Researcher: What surface does this minibinder cover?

Modeller: A mostly helical face of a YciI-like protein from Alteromonadales, where nonpolar side chains lie among charged ones. All structures and outcomes here are predictions, and real binding may differ.

Researcher: The target is: MLVQFNCIDHPSSMQNIRLEHLGAHLAWVEENMANICVAGPLKDNGEIVGSLYVLATEGIDEAKAILFSDPYYLANIWQTVTIHEFNAYAGNWVGGKNWPT

The starting binder is: SSNIKESELSPENKRYLYLYRNPEKKLLDESPYAVDYIFKVILKSIRLRKKKAKKSKKFSSKDVQAYDYMLEETKKAQKKWIKEAKKKH

A model of the two together, with the target as the first chain:
């Protein structure tokens, strides 16, 4: 299954904290690459305001355990993390058309 | 067992040990099962880093002992926070 995480940074800039934890975060990405469909920062006016993840796992419990072990999560960078199951029905990253017929 | 003292950990290892011992309160609102699973992933990460350190051309027994210390202390944190989660659930 696919699980989408929308992670929103605390209102004050988290860029210095993100830089401090970047090395460990990238190690976490490498260790979990098989479960990561896409991951990256969200920007508003060139400023990082959050992170987006889509994980592929057997269930939501596994996806949550992976994300909540992210050094960025442990360092309290995010004010909120919202979690939804996701269906990749369309997109050039996912082979075009995947919607039910 | 590790023969290394906590004061001998790298600044990075000290930082992450602190975070494992002091999880965010919202993490502790998760079920005992979820808390256990999160720590299992953290422990797996430490084991992978230990394995990589053993295979390094610049192998250091001190680095391996540091990861053994991290594993011991993180397992203690895991047991503690599962117990705390059980009190809430």
């Amino acid at each position: 299954m696919l699980v989408q995480f929308n992670c929103i940074d605390h209102p004050s800039s988290m860029q210095n904290i993100r830089l401090e934890h970047l090395g460990a975060h990238l190690a976490w990405v490498e260790e979990n690459m098989a479960n990561i469909c896409v991951a990256g920062p969200l920007k508003d006016n060139g400023e990082i305001v959050g992170s987006l993840y889509v994980l592929a796992t057997e269930g939501i419990d596994e996806a949550k355990a992976i994300l909540f072990s992210d050094p960025y999560y442990l360092a309290n960078i995010w004010q909120t993390v919202t979690i939804h199951e996701f269906n990749a029905y369309a997109g050039n990253w996912v082979g075009g058309k995947n919607w039910p017929t | 067992s590790s023969n290394i003292k906590e004061s001998e950990l790298s600044p990075e290892n000290k930082r992450y040990l602190y975070l494992y011992r002091n999880p965010e309160k919202k993490l502790l609102d998760e079920s005992p099962y979820a808390v256990d699973y999160i720590f299992k992933v953290i422990l797996k990460s430490i084991r992978l880093r230990k394995k990589k350190a053993k295979k390094s051309k610049k192998f250091s027994s001190k680095d391996v002992q540091a990861y053994d210390y991290m594993l011991e202390e993180t397992k203690k944190a895991q047991k503690k926070w599962i117990k705390e989660a059980k009190k809430k659930h």

What happens with binder mutations tyrosine 16 to glutamine, isoleucine 38 to asparagine and leucine 48 to tyrosine?

Modeller: Binding becomes much less likely, by the model. The original residues touch target His21, Ala24 and Pro71; Ala65 and Phe68; and Glu31, respectively. The variant has no reliable pose, perhaps through lost nonpolar packing.

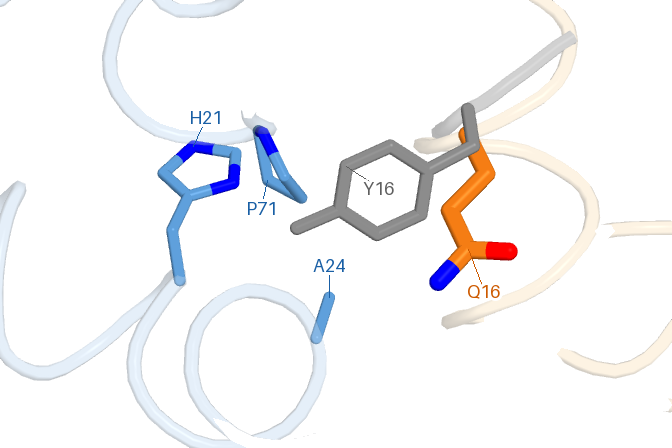
Tyrosine 16 to glutamine, overlaid on the earlier pose, with old side chain gray, new orange, and target His21, Ala24 and Pro71 blue. Here and below, any dashes link polar atoms that lie close in one sampled model; the description keeps to bonds found in a majority of the models.

Researcher: Tyrosine 37 to leucine with arginine 49 to leucine?

Modeller: The model finds this far less likely to bind. Tyr37 lies against target Asp61, Glu62 and Ala65, while Arg49 pairs with target Glu31. Without them, placement is uncertain.

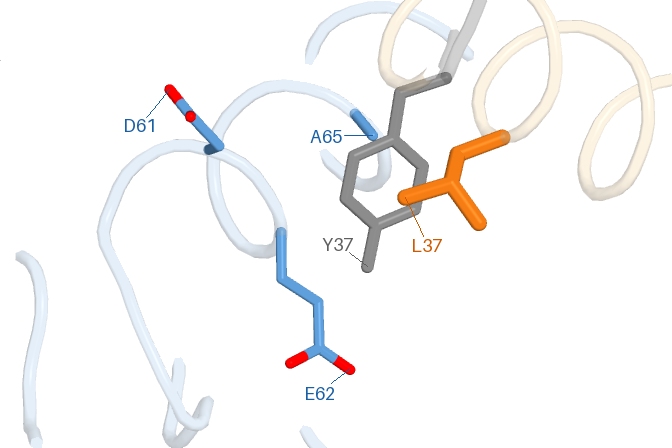
Tyrosine 37 to leucine, beside target Asp61, Glu62 and Ala65.

Researcher: Leucine 27 to arginine, glutamate 30 to tyrosine and serine 45 to lysine?

Modeller: Predicted binding is again much less likely. No dependable pose emerges, possibly because Glu30's salt bridge to target Lys64 or Ser45's hydrogen bond to target Glu31 matters.

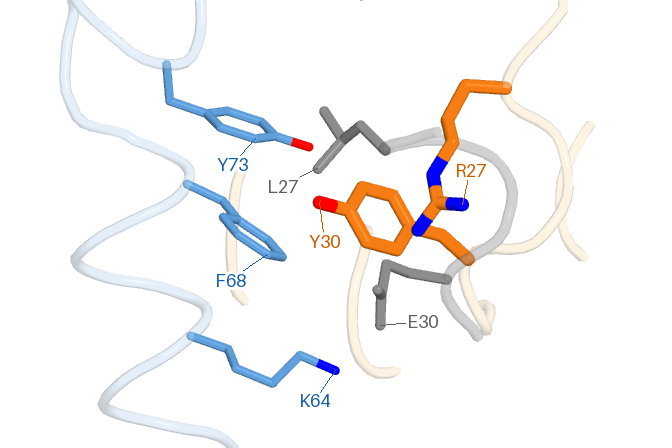
Glutamate 30 to tyrosine and leucine 27 to arginine, overlaid near target Lys64, Phe68 and Tyr73.

Researcher: Arginine 15 to leucine, tyrosine 16 to lysine and isoleucine 42 to asparagine?

Modeller: Far less likely to bind, by the model. Originally Arg15 pairs with target Glu20, Tyr16 hydrogen-bonds to target His21, and Ile42 meets target Ser69. The variant cannot be placed reliably.

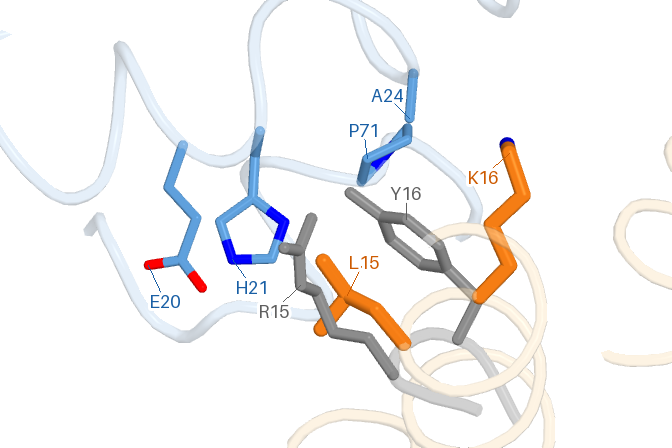
Tyrosine 16 to lysine and arginine 15 to leucine, overlaid near target Glu20 and His21.

Researcher: Glutamate 12 to arginine?

Modeller: Binding is predicted to be less likely. Glu12 only grazes target Ala24, which doesn't explain why the pose becomes uncertain. The start remains the parent sequence, on which the next round builds.

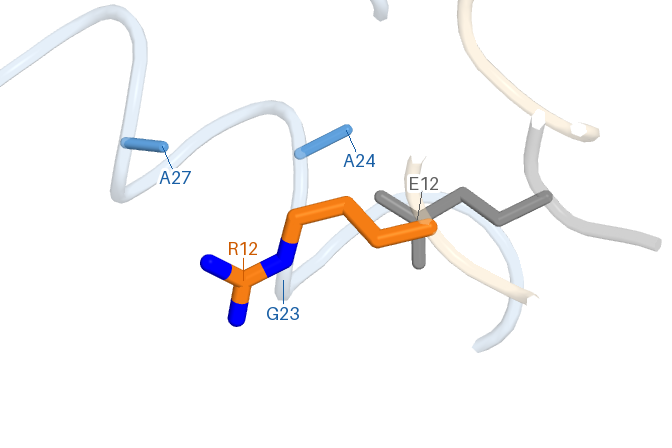
Glutamate 12 to arginine, near target Ala24 and Ala27.

Researcher: Alanine 34 to valine?

Modeller: This is much more likely to bind, by the model, and becomes the parent sequence. Ala34 makes no lasting contact, whereas valine reaches target Asp61, and binder Glu30 now rests against target Lys64. The extra methyl groups probably fill a gap.

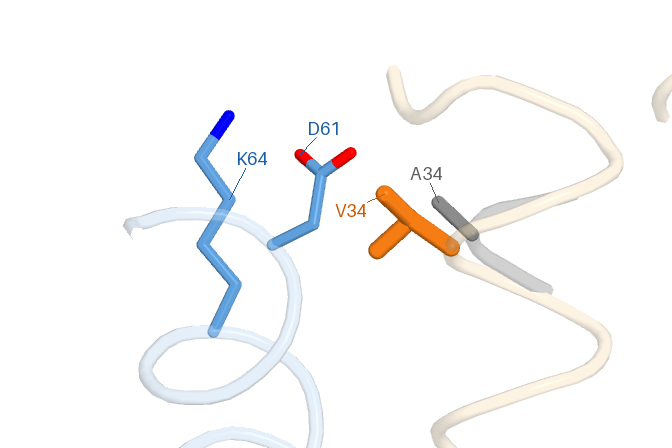
Alanine 34 to valine, beside target Asp61 and Lys64.

Researcher: Tyrosine 33 to arginine with tyrosine 37 to leucine?

Modeller: The model makes binding more likely, so both carry forward. Tyr33 leans on target Asp61; Arg33 forms salt bridges with it and neighboring Glu62, so positive charge plausibly suits this acidic patch. Leu37 keeps only the Asp61 contact, and its own effect isn't isolated.

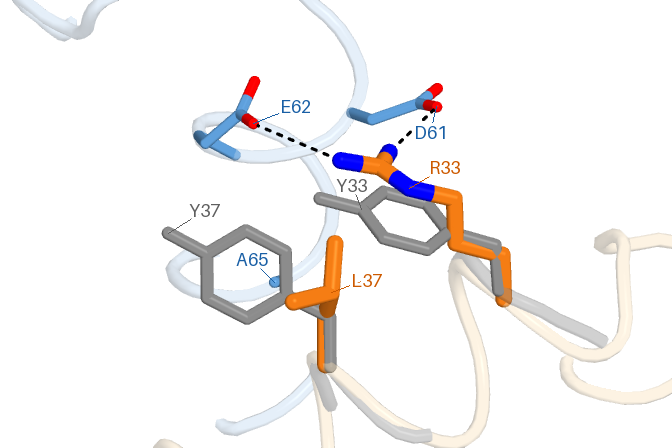
Tyrosine 33 to arginine and tyrosine 37 to leucine, beside target Asp61, Glu62 and Ala65.

Researcher: Lysine 26 to aspartate?

Modeller: That lowers the predicted likelihood of binding. Lys26 hydrogen-bonds to the backbone of target Gln79. Aspartate, short and unable to donate that bond, merely brushes target Tyr73.

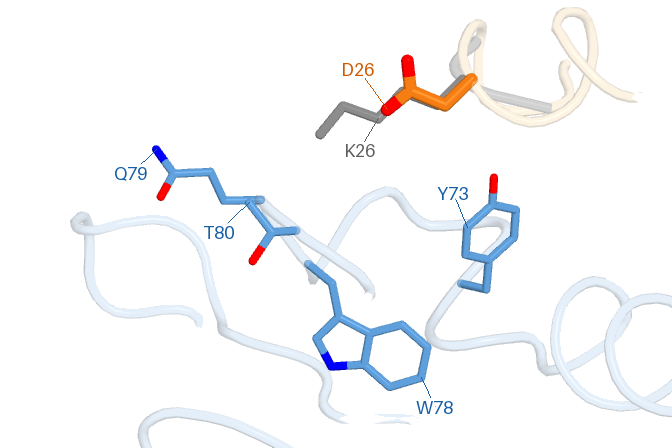
Lysine 26 to aspartate, near target Tyr73 and Gln79.

Researcher: Glutamate 24 to phenylalanine, leucine 37 to phenylalanine and leucine 48 to methionine?

Modeller: Together they make modelled binding much less likely. Each position keeps its contacts, but Lys26 loses target Gln79 and Arg33 loses target Glu62. Added bulk may displace these polar links.

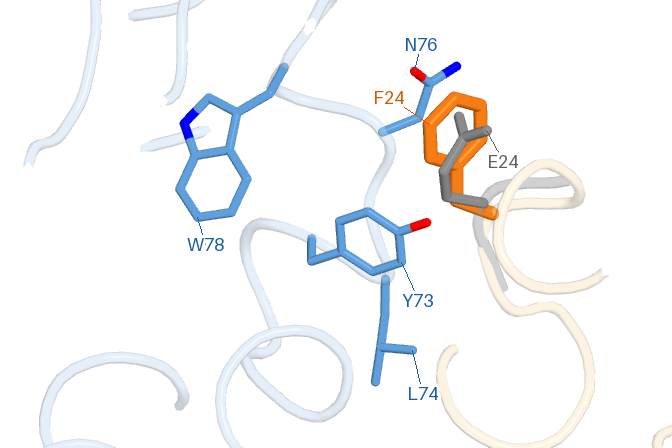
Glutamate 24 to phenylalanine, beside target Tyr73, Leu74 and Asn76.

Researcher: Lysine 26 to alanine?

Modeller: Less likely to bind, the model says. Alanine touches target Tyr73 but cannot bond to Gln79. Since a neutral replacement also hurts, lysine's reach and amino group probably matter.

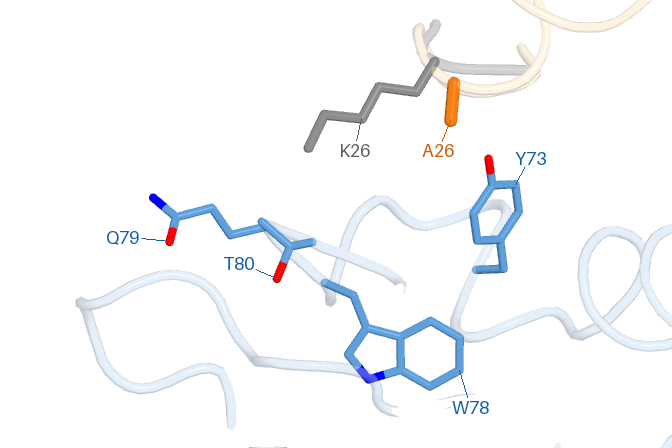
Lysine 26 to alanine, near target Tyr73 and Gln79.

Researcher: Isoleucine 42 to histidine?

Modeller: The predicted chance of binding falls. Histidine keeps target Ser69 and adds Leu74, but binder Leu19 loses target Pro71 and Ala75. The ring may disturb neighboring packing.

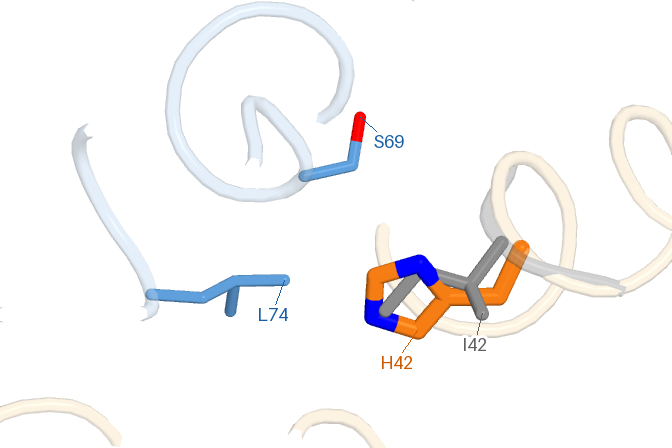
Isoleucine 42 to histidine, beside target Ser69 and Leu74.

Researcher: Leucine 19 to isoleucine, leucine 27 to valine and valine 41 to tryptophan?

Modeller: By the model, binding is less likely. Leu19 spans target His21, Pro71, Leu74 and Ala75, while isoleucine retains only Leu74. Val27 loses a backbone hydrogen bond to target Tyr73, and Trp41 trades target Ser69 for Asn32. Any could contribute.

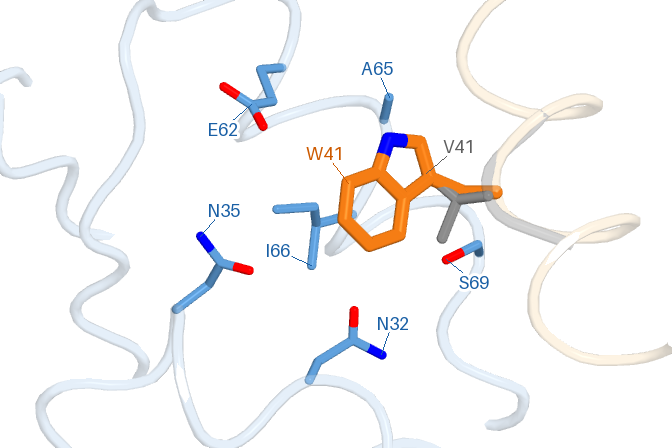
Valine 41 to tryptophan, near target Asn32, Ala65, Ile66 and Ser69.

Researcher: Lysine 26 to arginine with valine 34 to glutamate?

Modeller: This pair is predicted to be far less likely to bind. Arg26 loses the bond to target Gln79. Glu34 pairs with target Lys64 but brings negative charge beside Asp61, where valine sat, suggesting repulsion.

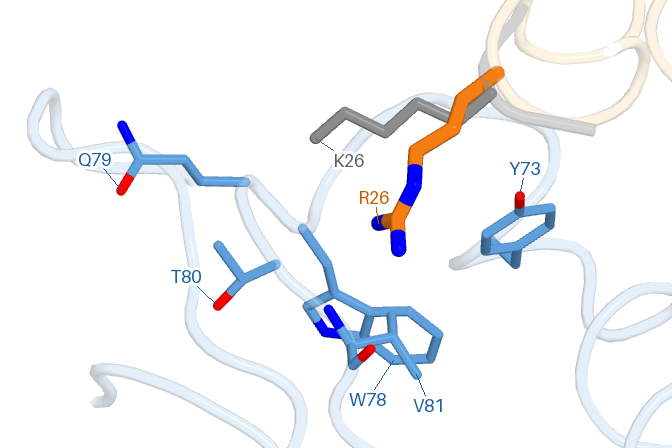
Lysine 26 to arginine, near target Tyr73 and Gln79.

Researcher: Serine 7 to lysine, glutamate 24 to proline and isoleucine 38 to threonine?

Modeller: Modelled binding becomes more likely, and all three join the parent sequence. Pro24 stays against target Tyr73, Leu74 and Asn76 despite losing a backbone hydrogen bond, while Lys26 gains one to target Trp78. Proline may steady the loop, though the round doesn't isolate it. Thr38 keeps only target Phe68, and Lys7 makes no stable contact.

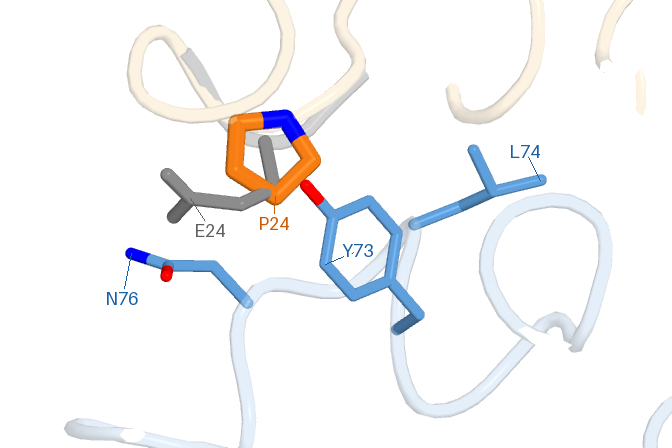
Glutamate 24 to proline, beside target Tyr73, Leu74 and Asn76.

Researcher: Proline 24 to histidine, arginine 33 to tyrosine and leucine 37 to tyrosine?

Modeller: Binding is much less likely in the model. His24 hydrogen-bonds to target Asn76 but leaves Tyr73 and Leu74. Tyr33 forfeits the salt bridges, and Tyr37 shifts from target Asp61 to Glu62 and Ala65.

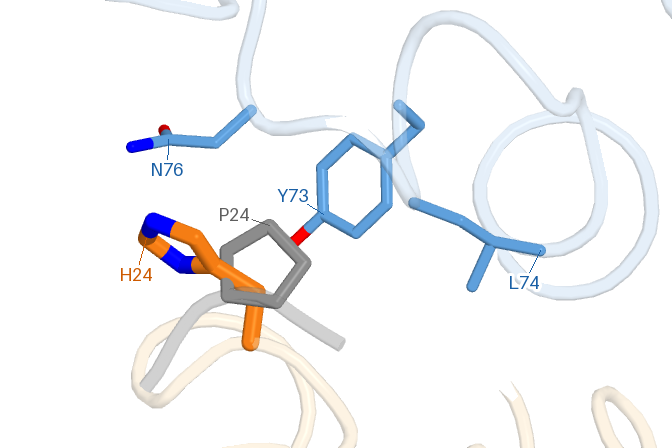
Proline 24 to histidine, near target Tyr73, Leu74 and Asn76.

Researcher: Leucine 48 to arginine, arginine 49 to lysine and lysine 52 to glutamate?

Modeller: About as likely to bind, by the model, so the parent sequence stays. Leu48's packing against target Glu31 becomes a glancing touch, position 49 skims it either way, and 52 has no steady partner.

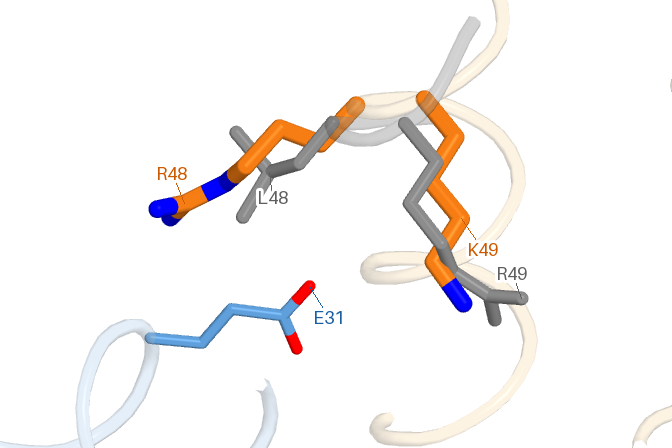
Leucine 48 to arginine and arginine 49 to lysine, near target Glu31.

Researcher: Arginine 49 to methionine with valine 64 to serine?

Modeller: The predicted likelihood hardly changes, and neither is kept. Only Arg49's faint contact with target Glu31 disappears; binder position 64 stays out of the interface.

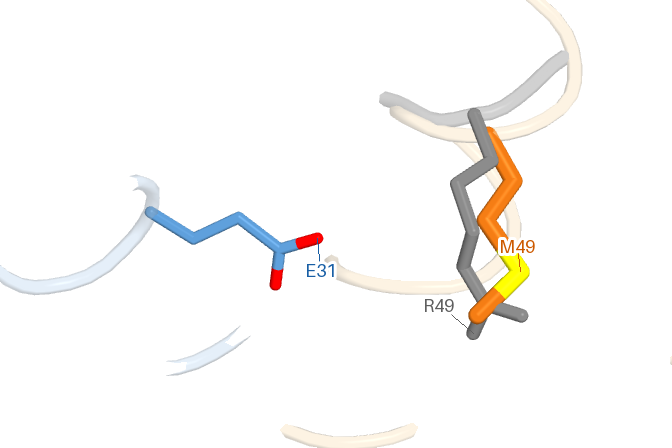
Arginine 49 to methionine, near target Glu31.

Researcher: Asparagine 13 to glutamate, threonine 38 to valine and aspartate 63 to serine?

Modeller: The model finds binding about equally likely, so none carries forward. Val38, shaped like threonine, keeps target Phe68 and adds Ala65, while the other two lack stable contacts. Arg49 regains its salt bridge, but Lys26 loses target Gln79.

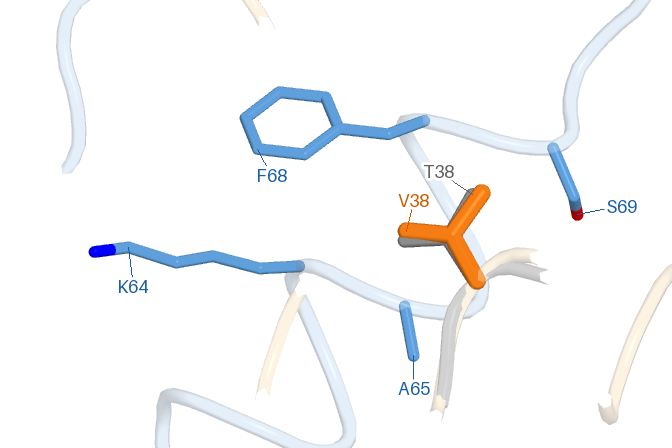
Threonine 38 to valine, beside target Ala65 and Phe68.

Researcher: Which design comes out best?

Modeller: The one carrying Lys7, Pro24, Arg33, Val34, Leu37 and Thr38, predicted to be far more likely to bind than the start: SSNIKEKELSPENKRYLYLYRNPPKKLLDESPRVVDLTFKVILKSIRLRKKKAKKSKKFSSKDVQAYDYMLEETKKAQKKWIKEAKKKH

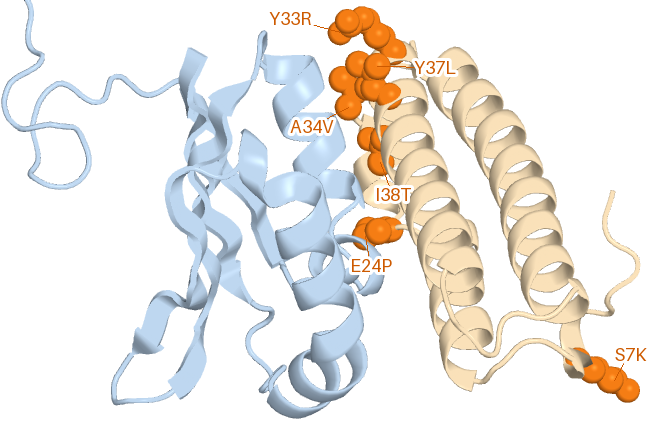
The whole final complex, target pale blue and binder pale orange, with side chains that differ from the start as orange spheres.

Researcher: What does this target want from a binder?

Modeller: The predictions favor a compact nonpolar valine at 34 against target Asp61, Lys64 and Phe68, lysine at 26 reaching the backbone of target Trp78 and Gln79, and isoleucine over histidine at 42. Single mutations support those choices, and argue against arginine at 12.

Combined mutations suggest, less firmly, arginine at 33 for target Asp61 and Glu62, proline at 24 and leucine at 19 around target Leu74, and keeping binder Tyr16, Glu30 and Ser45. Threonine or valine appears to suit 38, and 48 and 49 tolerate change in the final design. The predictions disfavor variants placing negative charge at 26 or 34, or large rings at 24 or 41, although those rings never appear without other mutations.